Interviewer: The target is a response regulator transcription factor from the Terrabacteria group, possibly a single domain of it.

Target sequence: MTVESPVVTEPHIRLLIVDDHPAVRKGLTSLLNNEPDMEVIAAVGSGEEAVAAARTTTPDVVLMDVSMPGMGGIEATRQLASAHPGLRVVMLTSFGGHKRLHTALENGAVGYLVKDATPQEILRTLRYVARF

Starting nanobody, numbered sequentially along the chain: QVQLQESGGGLVQAGGSLRLSCATSTHLSSSYSMAWFRQAPGKEREFVAVLYGSDGSTDYANSVKNRFTISRDNAKNTVYLQMNSLKPEDTAVYYCAALDEGESYVVFLPLANWGQGTQVTVSS

Predicted complex (target, then binder):
């Protein structure tokens, strides 16, 4: 056999989306599922649902809204980081700034995205986070 | 691609001091934020300190506040973590990271740059 195997270019990034706004969940799901290397395996509306979903779906990356009723994104991030070593949480926020970055870093997230980031910025960030 | 190299770790008695260095392989824009993280055996990697690129301000984890100081020397492309009043709880491998702050404030920790880090061991 003399055919050199091609480099596999389809690492399937398994994504969990968490945001209490249905339009955000739908928009992100559509964007991410359109990519050949990504799959949204669940999209849920609360921190509680995110913790539950992570137990059964084994995501690689979580997009976690900061501001949600109940548990909220900050506490959900802390629980996910504690329970699932290697799971990468990227916080979603309406505003940037030092307080949001500090909060994300302190609670075990690997970074954050502003919700009005361009599609290209979102995709690049998720690929970066998931690959390493 | 940015390469980050941590150094300056070692064995030190409780109450002692160390200065960690994080050198970059290329000049980073002053707009990059720089951060230190640490990971103790069997524990999650945790945030230690950040120096924000946008305005030069700093923040610290509560466990190290007033004992650790992050600073930057742009001429040497090096970020430092000065660690004073060290405690056994500070024992960990320390890592640095560069955070890219774009117009939409996109932040990603370069997990690819989690090298070997630098070991700090604080004896009681």
């Amino acid at each position: 056999m003399t055919v050199e195997s091609p480099v596999v270019t389809e690492p399937h990034i398994r994504l969990l989306i968490v945001d209490d706004h249905p339009a955000v969940r739908k928009g992100l799901t559509s964007l991410l599922n359109n990519e050949p290397d990504m799959e949204v395996i669940a999209a849920v509306g609360s921190g509680e649902e995110a913790v539950a979903a992570a137990r059964t779906t084994t995501p690689d990356v979580v997009l976690m809204d900061v501001s949600m009723p109940g548990m909220g994104g900050i506490e959900a991030t802390r629980q996910l980081a504690s329970a699932h070593p290697g799971l990468r949480v990227v916080m979603l926020t309406s505003f940037g700034g030092h307080k949001r970055l500090h909060t994300a870093l302190e609670n075990g997230a690997v970074g954050y995205l502003v919700k009005d980031a361009t599609p290209q910025e979102i995709l690049r960030t998720l690929r970066y986070v998931a690959r390493f | 691609q940015v390469q980050l190299q941590e150094s300056g770790g070692g064995l030190v008695q409780a109450g002692g001091s160390l200065r960690l260095s994080c050198a970059t392989s290329t000049h980073l824009s002053s707009s990059y934020s720089m951060a230190w993280f640490r990971q103790a055996p069997g524990k999650e990697r945790e945030f230690v300190a950040v120096l924000y690129g946008s305005d030069g301000s700093t923040d610290y984890a509560n466990s190290v506040k007033n004992r650790f100081t992050i600073s930057r020397d742009n001429a040497k492309n090096t970020v430092y973590l000065q660690m004073n009043s060290l405690k056994p709880e500070d024992t960990a491998v320390y890592y640095c990271a560069a955070l890219d702050e774009g117009e939409s404030y996109v932040v990603f920790l370069p997990l690819a740059n989690w090298g070997q880090g630098t070991q700090v061991t604080v004896s009681s």

All structures here are computed, so every effect on binding is a prediction rather than a measurement.

What is the expected outcome of E101W?

Designer: Binding is likely impaired relative to the starting design. The binder's Glu101, in CDR3, only grazes the target's Leu101. With tryptophan there, no reliable pose emerges. The large ring may be hard to accommodate, but so faint an original contact explains little.

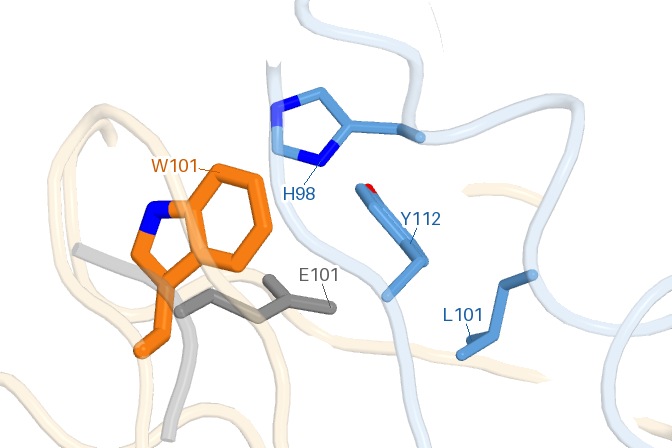
E101W beside the target's His98, Leu101 and Tyr112, with the old side chain gray, the new one orange and target residues blue. Here and below, any dashes link polar atoms that lie close in one sampled model; only those that persist from model to model count as bonds in the text.

Interviewer: How does S104I affect complex formation?

Designer: It is predicted to be disfavoured. Ser104, in the binder's CDR3, rests against the target's Ala117 and hydrogen-bonds to its Glu121. Isoleucine's side chain cannot make that bond, which may be why this candidate finds no convincing pose.

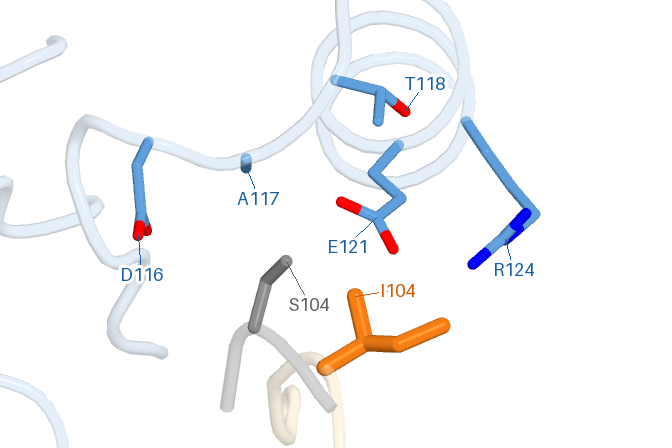
S104I with the target's Ala117, Glu121 and nearby residues.

Interviewer: Is D59I a gain, a loss or neutral?

Designer: A predicted gain. The binder's Asp59, in CDR2, hydrogen-bonds to the target's His102. Isoleucine instead packs against both His98 and His102 on that helix, suggesting that covering the rings is worth more than the polar bond.

The pose also shifts. The binder's Asn62 backbone bonds to the target's Glu106, and its Tyr105 and Leu109 reach Glu121 and Val129. Meanwhile its Phe37, Phe47 and Leu99 lose contact with the target's Leu105, His102 and Leu101, respectively. This candidate becomes the working design.

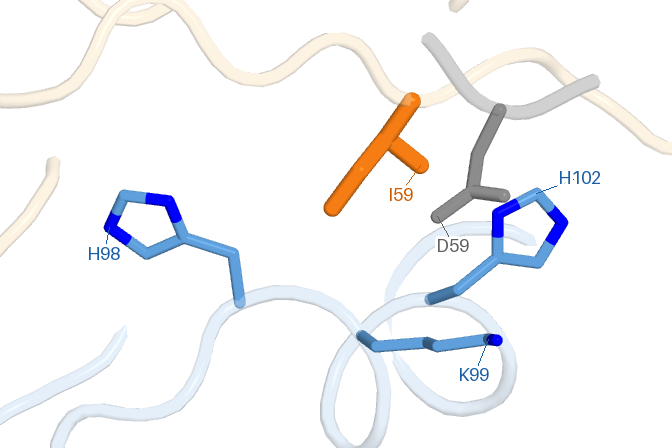
D59I with the target's His98, Lys99 and His102.

Interviewer: Is D55P better, worse or the same as the working design?

Designer: Worse, by prediction. Asp55, in the binder's CDR2, just brushes the target's His98, and the proline version has no dependable pose. Proline restricts the backbone and removes its amide hydrogen, so the loop's shape may suffer.

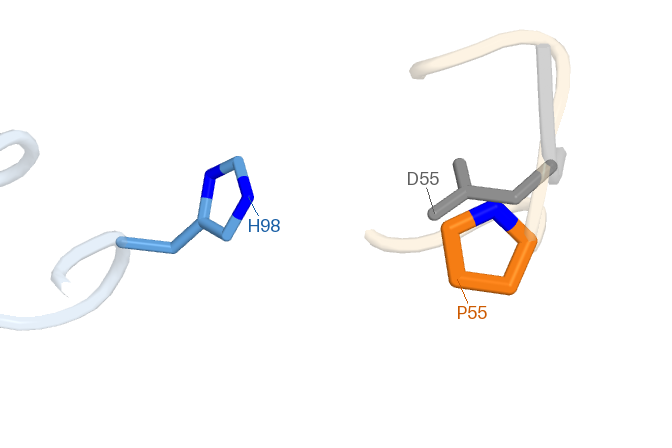
D55P with the target's His98.

Interviewer: Does L99G reduce binding?

Designer: No, predicted binding rises greatly. By now the binder's Leu99, in CDR3, has no consistent target contact, and glycine only skims the target's Tyr128. The larger changes lie elsewhere. The binder's Phe47 packs against the target's His102 and Glu106, and its Val50 against Leu101. In exchange, the binder's Phe108 stops packing on the target's Val110 and Gly111, and its Pro110 loses a backbone bond to Tyr128.

Removing an idle side chain, or freeing the backbone, may let the nanobody settle better against the helix. The working design now carries D59I+L99G.

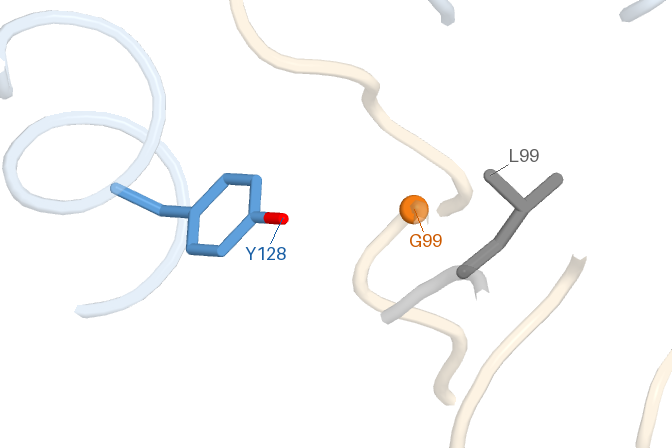
L99G with the target's Tyr128.

Interviewer: After N113I, does binding go down?

Designer: Yes, it is expected to fall sharply. Asn113, near the end of the binder's CDR3, lies against the target's Phe132. Isoleucine might seem a natural partner for an aromatic ring, yet no reliable pose is found. The original contact doesn't explain why.

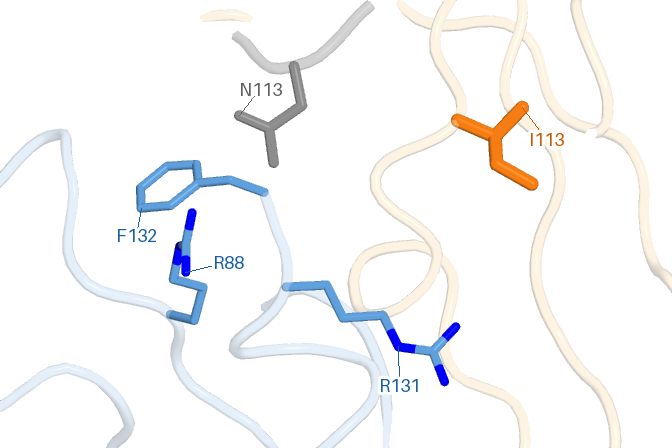
N113I laid onto the earlier design's pose, with the target's Arg88, Arg131 and Phe132.

Interviewer: What do you expect from P110W?

Designer: Binding is likely much impaired. The binder's Pro110, in CDR3, packs against Arg88 on a target strand. Tryptophan can stack with arginine, but this candidate has no trustworthy pose. The substitution adds considerable bulk and removes proline's backbone constraint, and either could upset the loop.

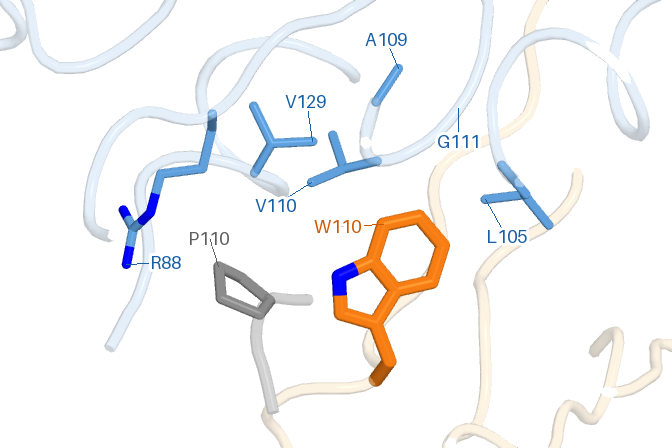
P110W laid onto the earlier design's pose, with the target's Arg88, Leu105, Val129 and neighbours.

Interviewer: What does V106L do to complex formation?

Designer: It is predicted to be strongly disfavoured. Val106, in the binder's CDR3, packs against the target's Leu101 and Tyr112 and pairs backbone to backbone with Tyr112. Leucine keeps the Tyr112 interactions but loses Leu101.

The binder's Val50 and Tyr52 also leave that leucine, and its Phe47 leaves the target's His102, while its Ala112 picks up Phe132. The longer side chain may disturb how the binder sits on the helix.

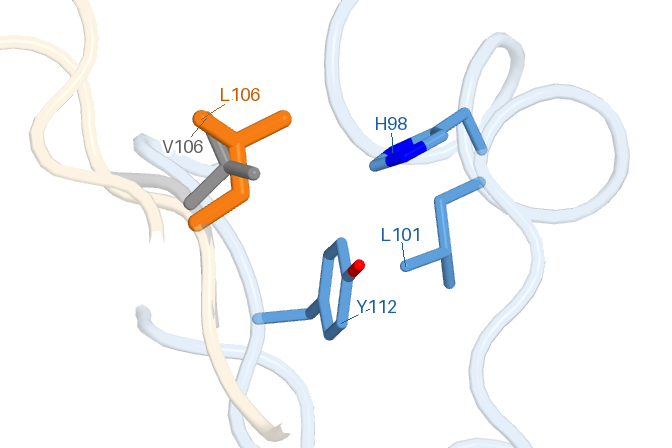
V106L with the target's His98, Leu101 and Tyr112.

Interviewer: Would you label V107T a gain, a loss or neutral?

Designer: A large predicted loss. Val107, in the binder's CDR3, nestles between the target's strand residues Val90 and Gly111 and helix residues Thr125, Tyr128 and Val129. Threonine has nearly the same shape but yields no credible pose. Its hydroxyl is probably costly to bury in this mostly nonpolar pocket.

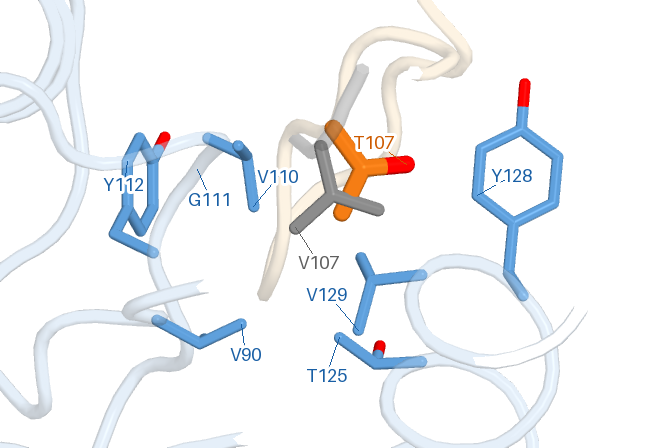
V107T with the target's Val90, Gly111, Thr125, Tyr128, Val129 and neighbours.

Interviewer: And is V107L better, worse or the same?

Designer: Far worse in the prediction, again without a reliable pose. Leucine is nonpolar like the binder's Val107, but it is longer and branches farther from the backbone. Together with the threonine result, this suggests that the pocket selects for both shape and hydrophobicity.

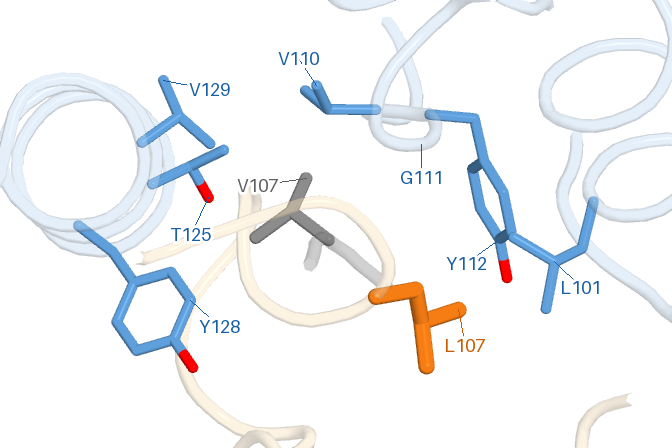
V107L laid onto the earlier design's pose, with the target's Gly111, Thr125, Tyr128, Val129 and neighbours.

Interviewer: Does L109I weaken binding?

Designer: No, predicted binding holds at about the same level. The binder's Leu109, in CDR3, packs against the target's Tyr128, and so does isoleucine. That contact appears indifferent to where the side chain branches. The working design keeps leucine.

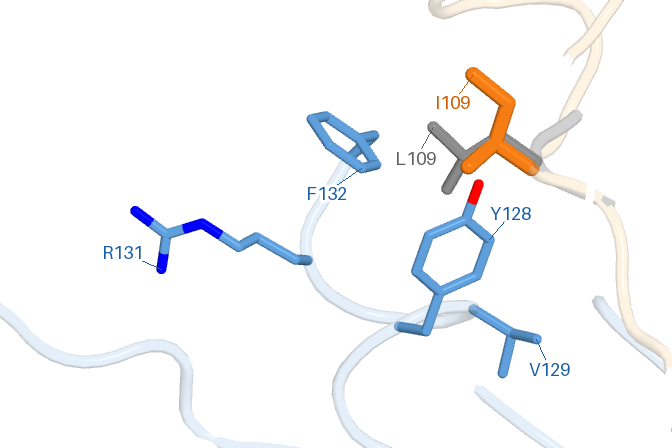
L109I with the target's Tyr128, Val129, Arg131 and Phe132.

Interviewer: Does binding drop with S104G?

Designer: Yes, the predicted drop is steep. In the working design, the binder's Ser104 makes a backbone-to-backbone hydrogen bond with the target's Val114, packs against Val114 and Ala117, and bonds to Glu121. Glycine retains only the backbone bond. As with isoleucine, the missing link to Glu121 may matter, and glycine could also loosen the loop.

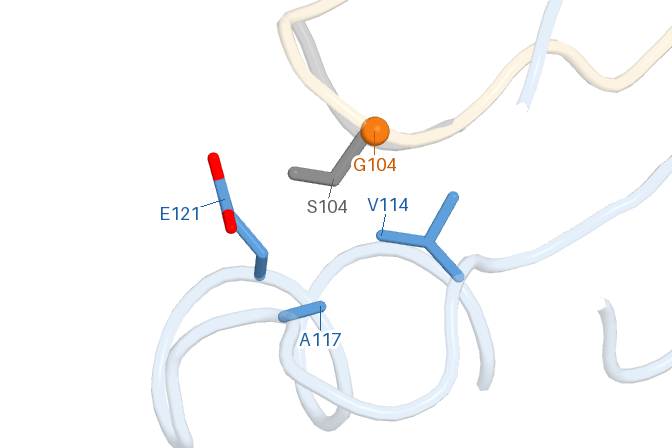
S104G with the target's Val114, Ala117 and Glu121.

Interviewer: How should L109A compare with the working design?

Designer: Binding is likely improved. Alanine at the binder's position 109 still packs against the target's Tyr128, as leucine does, so the contacts don't explain the gain. Perhaps a methyl group is enough here, and the extra bulk of leucine or isoleucine is a burden. The working design becomes D59I+L99G+L109A.

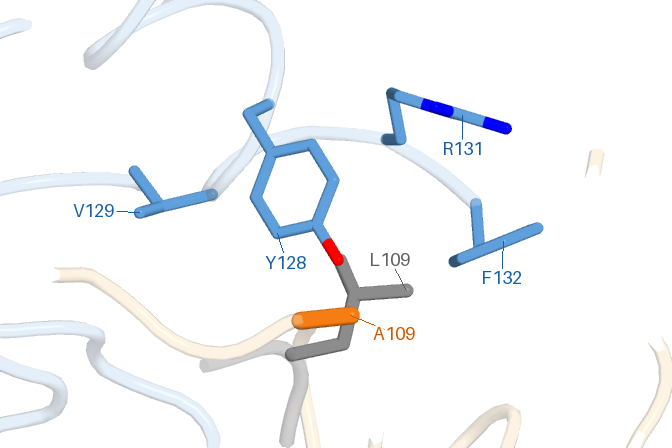
L109A with the target's Tyr128, Val129, Arg131 and Phe132.

Interviewer: What is the effect of I59N on forming the complex?

Designer: Complex formation is predicted to be disfavoured. The binder's Ile59 now spans the target's His98, Leu101 and His102, whereas asparagine touches only His102. The binder's Tyr60 and Asn62 also lose their hydrogen bonds to that histidine, and its Val50 loses the target's Leu101, although its Leu111 gains Phe132. A polar amide seems a poorer cover for this patch.

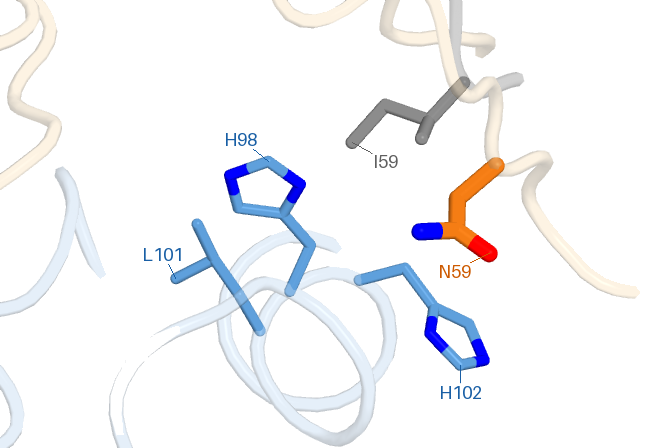
I59N with the target's His98, Leu101 and His102.

Interviewer: Gain, loss or neutral for S104N?

Designer: Neutral, or nearly so, in the prediction. Asparagine preserves the binder's backbone bond to the target's Val114, the packing on Val114 and Ala117, and the hydrogen bond to Glu121. It adds packing against Glu121, while the binder's Pro110 loses the target's Val129.

Unlike isoleucine and glycine, asparagine has a side chain that donates hydrogen bonds, which supports the idea that this position needs one. Serine stays.

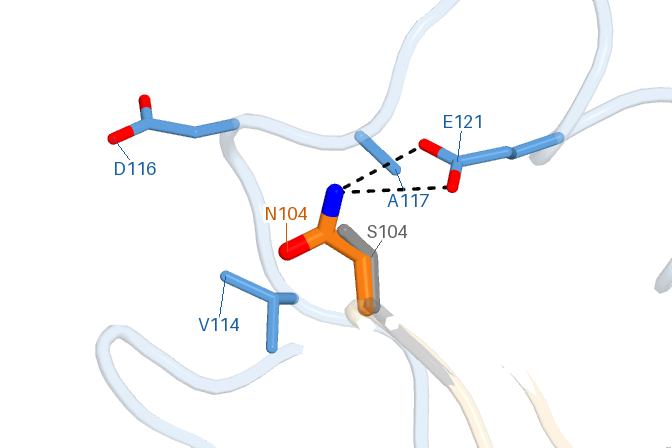
S104N with the target's Val114, Asp116, Ala117 and Glu121.

Interviewer: Is I59S better, worse or the same?

Designer: It is computed to be worse. Serine trades the packing of the binder's Ile59 for a hydrogen bond to the target's His102. The binder's Tyr52 and Ser54 gain hydrogen bonds to the target's His98, but its Phe47 comes away from His102 and Glu106, and its Val50 from Leu101. Aspartate, asparagine and serine each trail isoleucine, so nonpolar coverage appears to count for more here than hydrogen bonding.

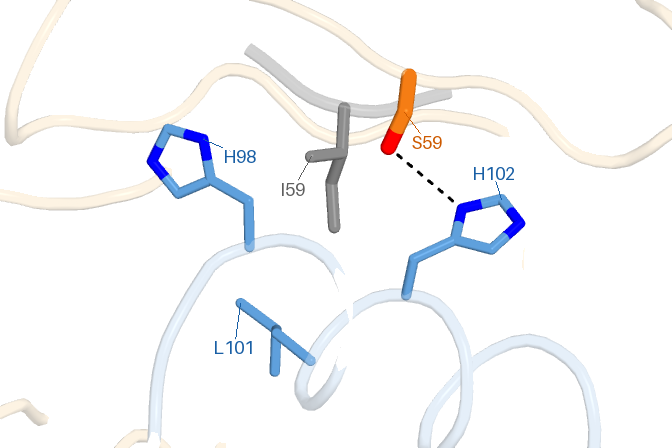
I59S with the target's His98, Leu101 and His102.

Interviewer: Does D100Q reduce binding?

Designer: Yes, it is predicted to. Asp100, in the binder's CDR3, forms a salt bridge with the target's Arg124 and packs against Tyr128. Uncharged glutamine keeps the packing but loses the bridge, and the binder's Val107 slips from the target's Val90. The negative charge probably helps hold the loop against this helix.

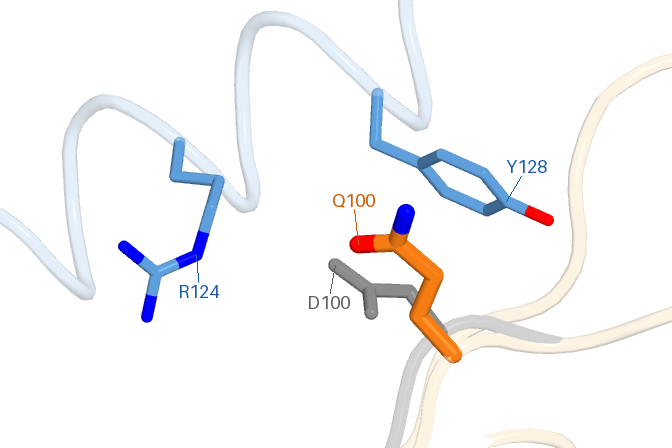
D100Q with the target's Arg124 and Tyr128.

Interviewer: With L109A in place, does V106L lower binding?

Designer: Yes, predicted binding again falls a long way. This time leucine keeps valine's contacts with the target's Leu101 and Tyr112, including the backbone pairing. However, the binder's Phe47 and Asn62 lose the target's His102, and its Asn113 loses Phe132. The break between Phe47 and His102 occurs in both backgrounds, suggesting that extra length here disturbs the fit elsewhere.

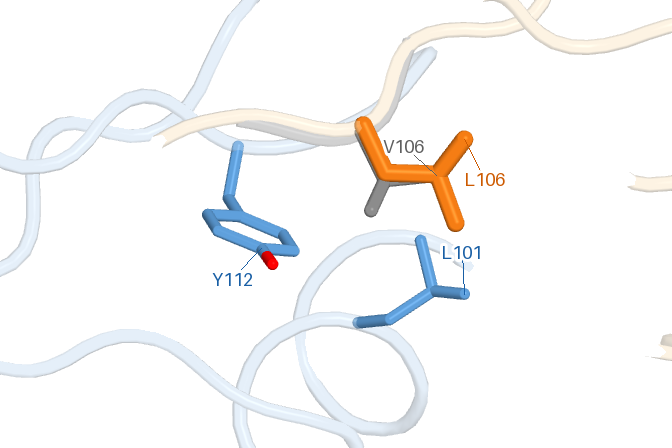
V106L with the target's Leu101 and Tyr112.

Interviewer: Which design comes out best overall?

Designer: The one carrying D59I+L99G+L109A. It is predicted to bind far better than the starting nanobody, and its interface is modelled with confidence.

Final sequence: QVQLQESGGGLVQAGGSLRLSCATSTHLSSSYSMAWFRQAPGKEREFVAVLYGSDGSTIYANSVKNRFTISRDNAKNTVYLQMNSLKPEDTAVYYCAAGDEGESYVVFAPLANWGQGTQVTVSS

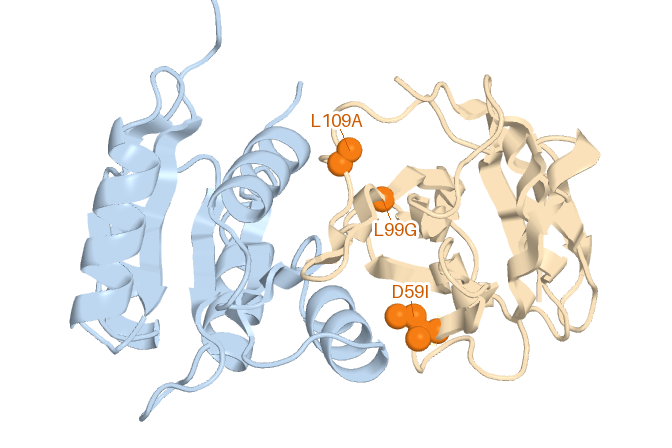
The whole final complex, with the target pale blue, the binder pale orange and side chains that differ from the start as orange spheres.

Interviewer: What does this target want from a binder?

Designer: The predictions favour a CDR3 that runs along the target's strand, with the binder's Ser104, Val106 and Phe108 pairing backbone to backbone with the target's Val114, Tyr112 and Val110. Valine suits binder positions 106 and 107, the latter filling the pocket by the target's Val90, Thr125, Tyr128 and Val129. Binder position 104 favours a small hydrogen-bond donor, serine or asparagine, for the target's Glu121, and position 100 a negative charge for Arg124.

On the target helix bearing His98, Leu101 and His102, the predictions favour nonpolar cover from the binder's Ile59, alongside its Phe47, Val50 and Tyr52. They also favour little bulk at binder positions 99 and 109, where glycine and alanine do best among the residues tried.

In the binder, they argue against polar residues at 59, leucine at 106 or 107, threonine at 107, and losing the donor at 104 or the charge at 100. Proline at 55, tryptophan at 101 or 110, and isoleucine at 113 are also disfavoured, though the reasons are less clear.